User: The target is a DUF3024 domain-containing protein from Desulfosarcina.

Target sequence: MSFSEFELKRIDKLVGTFCRNRVPERARDQLRYSFRVEGQNVIVSEERNRRGKQEGWVVLDIARFRYVKSTRRWKLYWMRISGKWQLYEPCNEDKNLETLIEAIGKDTYGCFFG

Starting nanobody, numbered sequentially along the chain: QVQLVESGGGLVQAGGSLRLACIASGRTFDQYHMAWFRQAPGKEREFVAAIRSKLGRTYYGESVKGRFTISRDNAKNTVYLQMNRLKPEDTAVYFCAADLASPYPLDDEDFILFWGQGTQVTVSS

A model of the two together, with the target as the first chain:
């Protein structure tokens, strides 16, 4: 199963805006956020480049939104140091993707951004 | 844009204390990990202390552990470094540093996004 064109445009608007807005303009040569869609998953990554170095971008997956079609709800996961995804218990699911995006932006417990 | 302005440096006798402050401009201070680095003449910049944006976890360089305390006041957009039992070896320019909150370690200066201008601390015998 894959997302419709309408769903993909909405994901790009919501998640893409989060990615663009998080990074101050002056920092964008060192830090950016991106997302990718894999099946019913939307994965947000942090990408970093060392100051003054041309070593390429180091990529770290930080959040995963999984859409469960049978329930029409999104589930939110965070990346553990082990490299395993863990369900984000404080706000683990919602029908509105916006609610989960707000939760990662707040990052109350430092799960997504340390 | 984030601007960092240090204050509180000066001349102090060995065994004395000094409190540095760094005021950050900008609306998202609570999204930043904050740190202090220092650089003595002729030496490389070294990590001193860091405090994460969430939960207030702190980290210290081995040479200052137990003597220095980092803290933050998000309402005032300010990070502090309380320096006690100062030694002549603590003489350096102290730099405030900020990185947008991230899983990466704070002690790697190559990932720091914003630096202050520095404030001189001189510890005399």
């Amino acid at each position: 199963m894959s997302f419709s064109e309408f769903e993909l445009k909405r994901i790009d608007k919501l998640v893409g805006t989060f990615c663009r807005n998080r990074v101050p303009e002056r920092a964008r040569d060192q830090l950016r956020y991106s997302f990718r869609v894999e099946g019913q998953n939307v994965i947000v990554s942090e990408e970093r480049n060392r100051r003054g170095k041309q070593e390429g971008w180091v990529v770290l997956d930080i959040a995963r939104f999984r859409y469960v079609k049978s329930t029409r709800r999104w589930k939110l996961y965070w990346m553990r140091i082990s490299g395993k995804w863990q369900l984000y218990e404080p706000c683990n699911e919602d029908k509105n993707l916006e609610t989960l995006i707000e939760a990662i932006g707040k990052d109350t417990y430092g799960c997504f951004f340390g | 844009q984030v601007q960092l302005v240090e204050s509180g440096g000066g001349l102090v006798q060995a065994g004395g204390s000094l409190r540095l402050a760094c005021i950050a401009s900008g609306r998202t201070f609570d999204q930043y990990h904050m740190a202090w680095f220092r650089q003595a003449p002729g030496k490389e910049r070294e990590f001193v202390a860091a405090i994460r944006s969430k939960l207030g976890r702190t980290y210290y360089g081995e040479s200052v552990k137990g003597r220095f305390t980092i803290s933050r006041d998000n309402a005032k957009n300010t990070v502090y470094l309380q320096m006690n039992r100062l030694k002549p070896e603590d003489t350096a320019v102290y730099f405030c540093a900020a990185d947008l909150a991230s899983p990466y370690p704070l002690d790697d200066e190559d990932f720091i996004l914003f630096w202050g201008q520095g404030t001189q601390v001189t510890v005399s015998s």

Reply: The structures and the effect of each sequence change are inferred from computer predictions, not measured.

User: In the first round, what does Y104H do in the binder's CDR3?

Reply: Computed binding goes up, and this becomes the reference. Tyrosine rests against the target's R48 and V58. Histidine keeps both and adds target L60, while binder P103 reaches target I62. The smaller ring may let the loop settle closer to this hydrophobic strand surface.

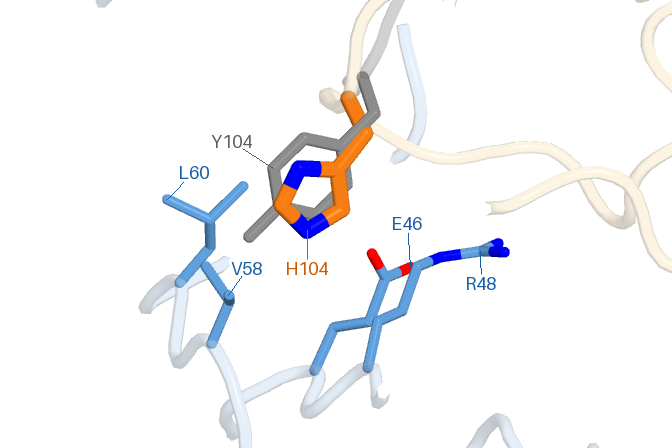
Y104H near target E46, R48, V58 and L60, with the old side chain gray, the new one orange and target residues blue. Dashes in these pictures mark polar contacts in a single prediction; only those that persist from model to model count as bonds in the text.

User: What about F111W, also in CDR3?

Reply: It ranks higher and is carried forward. Tryptophan preserves phenylalanine's backbone hydrogen bond to target R48 and its packing against R48 and R50, then adds N49 and V58. The broader ring may help, though that is uncertain, since binder P103 loses target I62 and binder H33 loses a hydrogen bond to the target's F113 backbone.

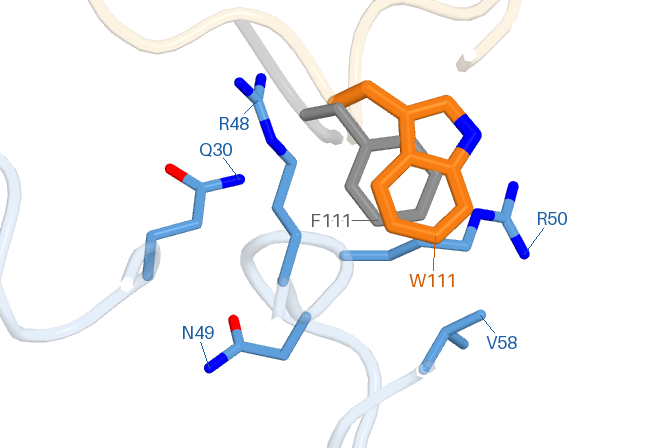
F111W among target Q30, R48, N49, R50 and V58.

User: And P105G in the same loop?

Reply: The ranking is about level, so the reference keeps proline. Neither residue touches the target consistently. With the more flexible glycine, binder H33 regains its bond to target F113, while binder A101 and S102 lose contacts there. The gains and losses may simply cancel.

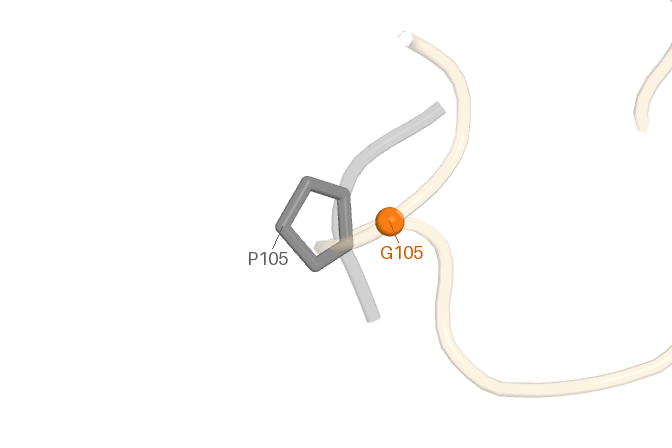
P105G, with no target residue near enough to draw.

User: What happens with K54A in CDR2?

Reply: The modelled interaction gets weaker, and lysine stays. It hydrogen-bonds to the backbone of target K106 and lies against G110, whereas alanine only contacts Y109. Reaching that backbone probably takes a long side chain with a hydrogen-bond donor at its tip.

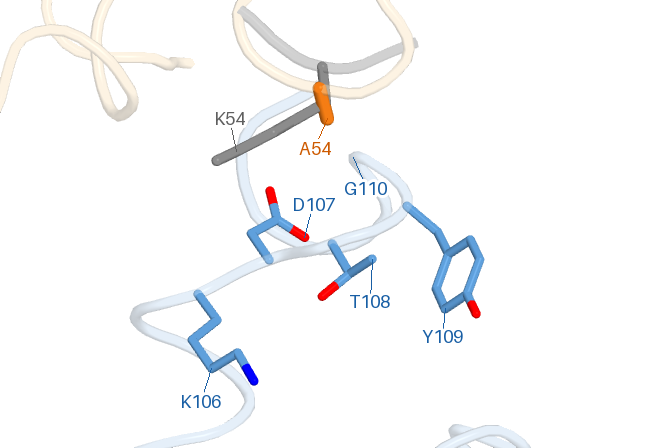
K54A beside the target stretch from K106 to G110.

User: Suppose A101S, P103H, P105G and I112L go into CDR3 together.

Reply: The combination scores above the reference and replaces it. Binder position 101 trades packing on target F113 for a hydrogen bond to E46, which binder S102 gives up. H103 keeps proline's contacts with target L60 and F113 and adds a bond to the F112 backbone, something proline cannot donate.

Binder G105 still makes no lasting contact. Isoleucine at 112 only grazes target Q30 and R51, while leucine's backbone bonds to R51. Elsewhere, binder W111 loses target V58. The new hydrogen bonds plausibly help, but no single mutation can be credited.

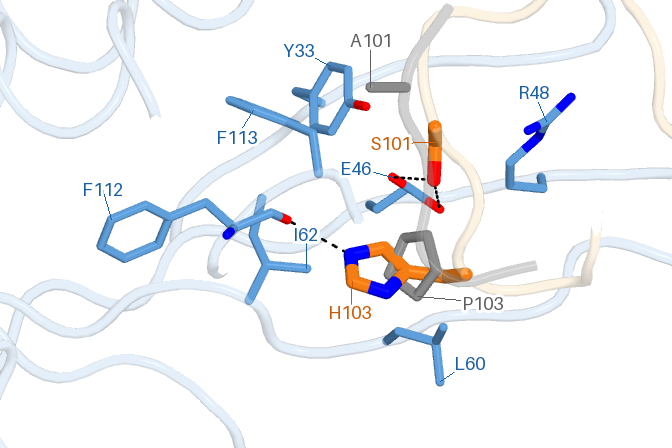
P103H and A101S near target Y33, E46, R48, L60, I62, F112 and F113.

User: How does Q31M in CDR1 fare with H103F, H104L and L112K in CDR3?

Reply: Computed binding drops sharply, and none of them is kept. The binder shifts its pose. M31 packs against target R22, which glutamine only brushes, but F103 holds on to target L60 alone, losing F113 and the bond to F112. L104 loses histidine's contacts with target R48 and V58.

Binder K112 bonds to the target's N49 backbone in place of leucine's bond to R51, and brings a positive charge close to that arginine. Either repulsion or lost packing could contribute, and this round cannot separate them.

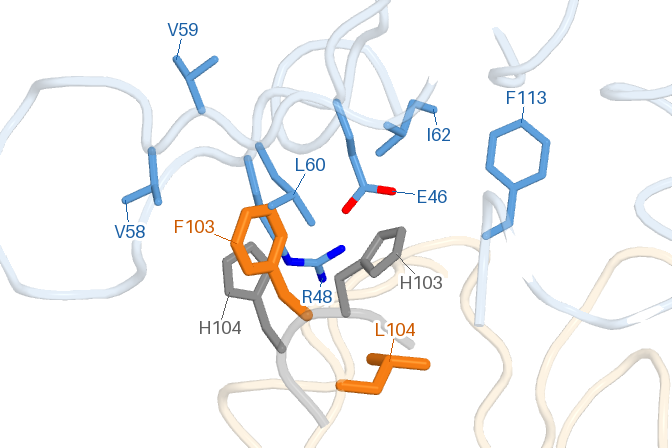
H103F and H104L near target E46, R48, V58, V59, L60, I62 and F113.

User: What if W111E puts an acid in that CDR3 position?

Reply: It scores about the same, so tryptophan remains. Glutamate keeps the backbone bond to target R48 and replaces some ring packing with salt bridges to R48 and R50. Meanwhile, binder D108 and D110 lose their bridges to R50, and D108 turns to target K53. The acids appear to redistribute their partners without a net benefit.

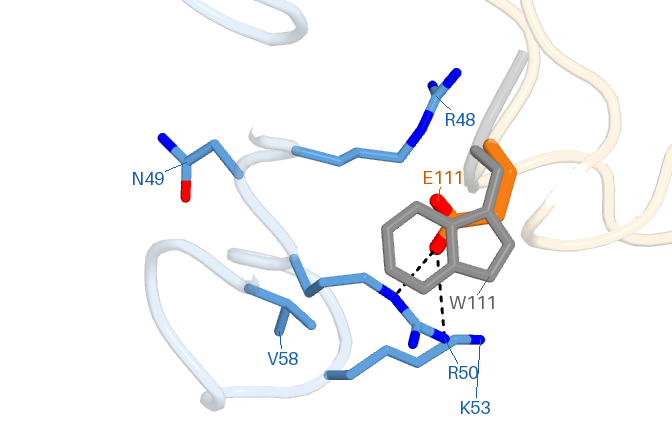
W111E with target R48, N49, R50, K53 and V58.

User: How about L113Y, near the end of CDR3?

Reply: This ranks lower, and the reference is unchanged. Leucine nestles against target A27, Q30 and L31, with its backbone bonded to R51. Tyrosine gains packing and a hydrogen bond at target R26 but loses L31 and R51. The spot seems better suited to a compact aliphatic side chain than to a polar ring.

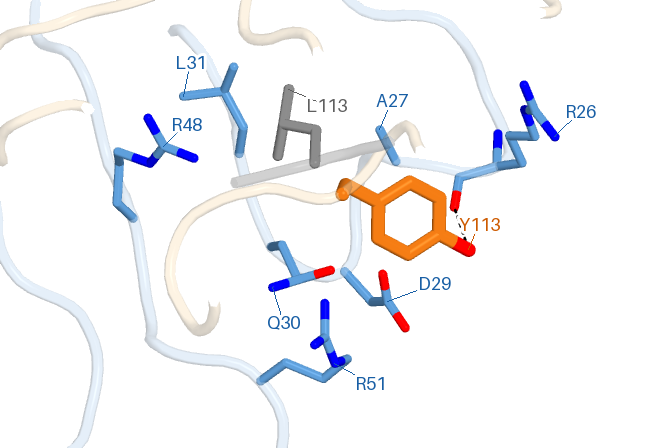
L113Y among target R26, A27, D29, Q30, L31, R48 and R51.

User: Does D110E in CDR3 make a difference?

Reply: Computed binding hardly moves, and aspartate stays. Both acids pack and form a salt bridge with target R50, and both pair backbone to backbone with R51. Glutamate loses the bridge to target K53, which suggests that this contact is less important.

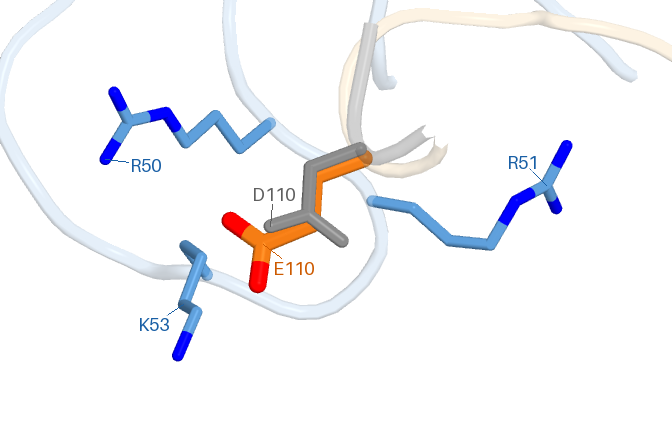
D110E beside target R50, R51 and K53.

User: What comes of combining H103K, H104L, G105P and L112K in CDR3?

Reply: The design scores far below the reference and is set aside. The prediction finds no reliable placement for the binder, so new contacts cannot be described. The mutations remove the rings that cover target L60, F113, R48 and V58, stiffen the loop, and add two positive charges against an arginine-rich surface. Any of these could matter.

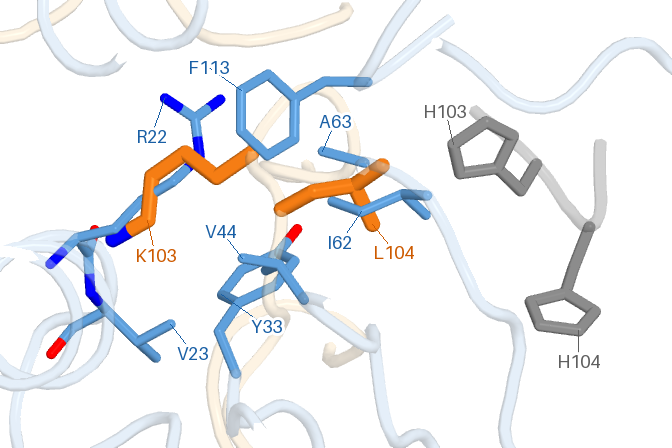
H104L and H103K overlaid on the reference pose, with target R22, V23, Y33, V44, I62, A63 and F113.

User: And L113H in the binder?

Reply: Predicted binding goes down, so leucine is retained. Histidine hydrogen-bonds to target Q30 and R48 but gives up packing on A27 and L31 and the backbone bond to R51. Binder R45 also comes near the like-charged target R51. As with tyrosine, new polar contacts apparently do not make up for leucine's fit.

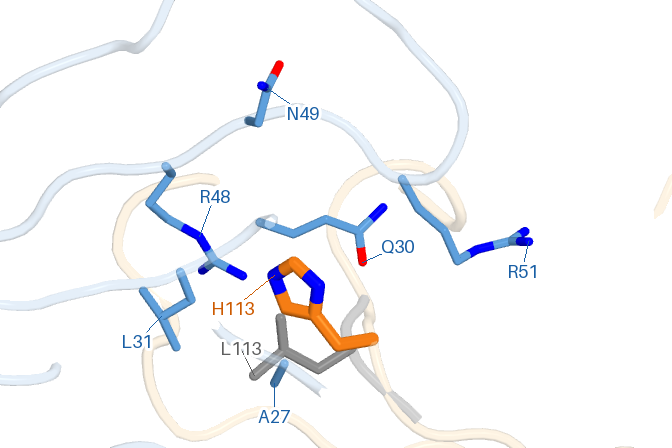
L113H among target A27, Q30, L31, R48, N49 and R51.

User: What does Y32F do in CDR1?

Reply: It ranks alongside the reference and is not adopted. Tyrosine only skims target P24, and phenylalanine has no persistent contact. Binder Q1 also stops packing on target R26. The hydroxyl seems to contribute little at this edge of the interface.

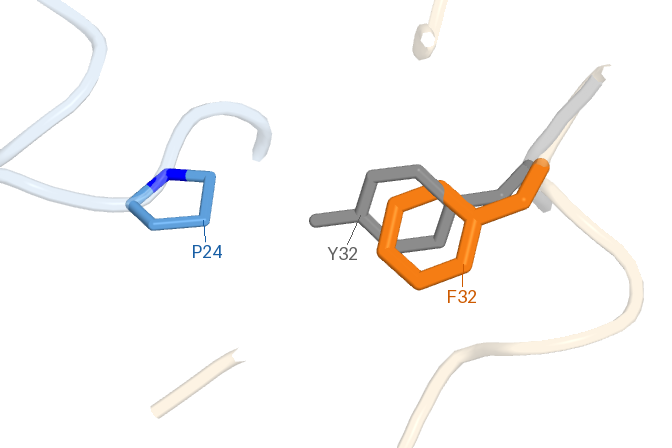
Y32F near target P24.

User: Back in CDR3, what about L112S?

Reply: The modelled interaction is essentially unchanged, and leucine stays. Serine keeps the backbone bond to target R51 and adds another to Q30. Because these bonds use the binder's main chain, a large hydrophobic side chain appears unnecessary here.

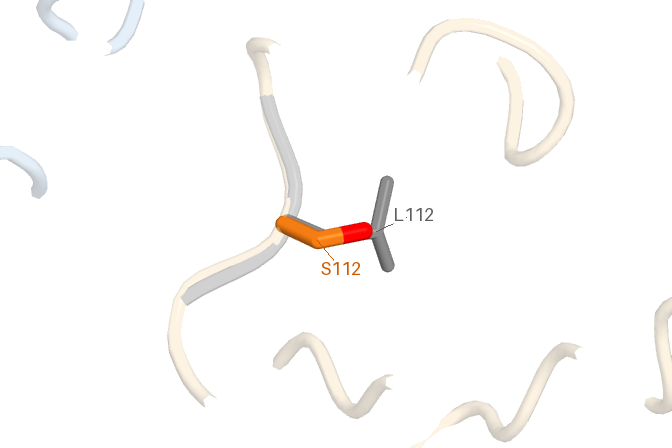
L112S, with no target residue close enough to show.

User: How does the binder's W111Y compare?

Reply: The two score about equally, leaving tryptophan in the reference. Tyrosine loses target N49 but preserves packing on R48 and R50 and the backbone bond to R48. Phenylalanine makes those same contacts in the earlier design, so contacts alone do not explain tryptophan's advantage over it.

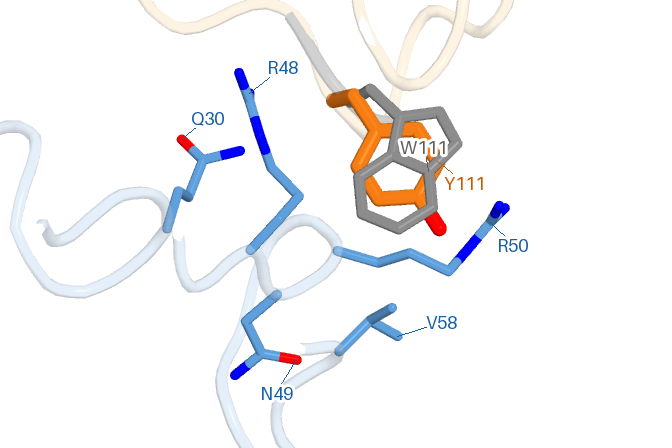
W111Y among target Q30, R48, N49, R50 and V58.

User: What happens with H33S in CDR1?

Reply: There is no clear change in rank, and histidine is kept. Serine loses histidine's hydrogen bond to the target's F113 backbone and its packing on G114. Binder R52, S101 and S102 form new bonds to the backbone of those two residues, which may compensate.

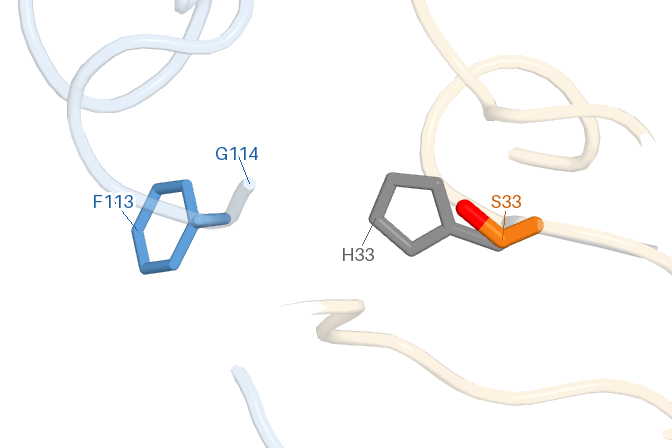
H33S beside target F113 and G114.

User: And K54R in CDR2?

Reply: Computed binding holds steady, so lysine remains. Both side chains bond to the target's K106 backbone and lie along D107, T108 and G110. Arginine adds a bond to the D107 backbone without evident benefit. Together with the alanine result, this suggests that either long donor will serve.

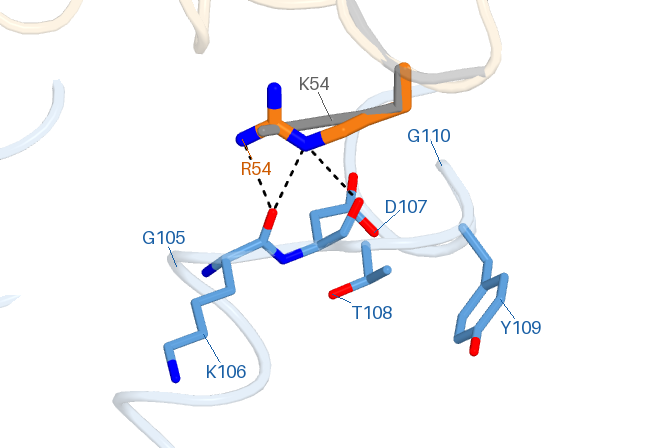
K54R along the target stretch from G105 to G110.

User: What does L112K do by itself in CDR3?

Reply: It ranks far lower, and the reference stands. No dependable pose emerges to compare with leucine's backbone bond to target R51. Since serine is tolerated, the likelier cause is lysine's positive charge near the target's arginines, as seen beside R51 in round six. This mutation could account for much of the drop in both combinations containing it, leaving the effects of their other mutations unresolved.

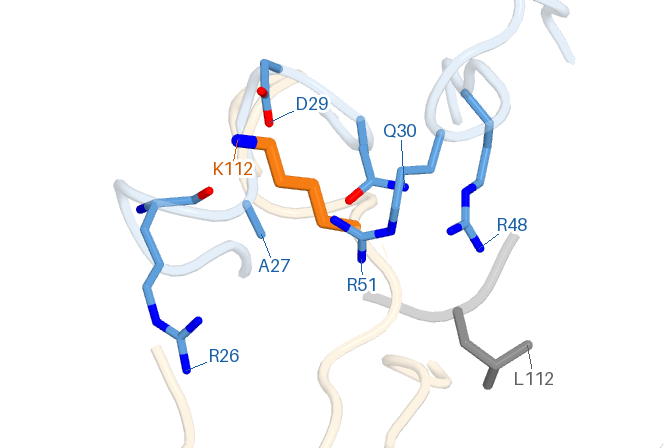
L112K overlaid on the reference pose, with target R26, A27, D29, Q30, R48 and R51.

User: Which design is best overall?

Reply: The round five design, which carries A101S, P103H, Y104H, P105G, F111W and I112L. It ranks far above the start, and its interface is predicted with confidence.

Final sequence: QVQLVESGGGLVQAGGSLRLACIASGRTFDQYHMAWFRQAPGKEREFVAAIRSKLGRTYYGESVKGRFTISRDNAKNTVYLQMNRLKPEDTAVYFCAADLSSHHGLDDEDWLLFWGQGTQVTVSS

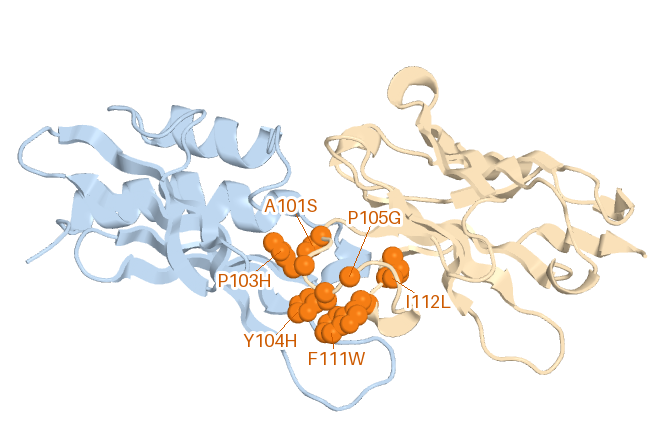
The whole final complex, with the target pale blue, the binder pale orange and side chains that differ from the start as orange spheres.

User: What does this target want from a binder?

Reply: The predictions favor a CDR3 that meets the target's basic R48, R50, R51 and K53 with acids and backbone hydrogen bonds. Binder D99, D108 and D110 supply the salt bridges, and glutamate also serves at 110. Tryptophan at 111 lies against R48 and R50, with tyrosine or glutamate doing about as well. Position 112 bonds through its backbone and accepts leucine or serine.

Binder 113 does best with leucine against target A27 and L31. Histidine is preferred to tyrosine at 104, over target R48 and V58. Binder S101 and H103 add hydrogen bonds to target E46 and F112, though their benefit appears only within a combination. In CDR2, position 54 favors lysine or arginine reaching the target's K106 backbone. Binder 32, 33 and 105 tolerate the substitutions tried.

The predictions disfavor polar rings at binder 113, alanine at 54 and, most strongly, lysine at 112 beside the target's positively charged patch.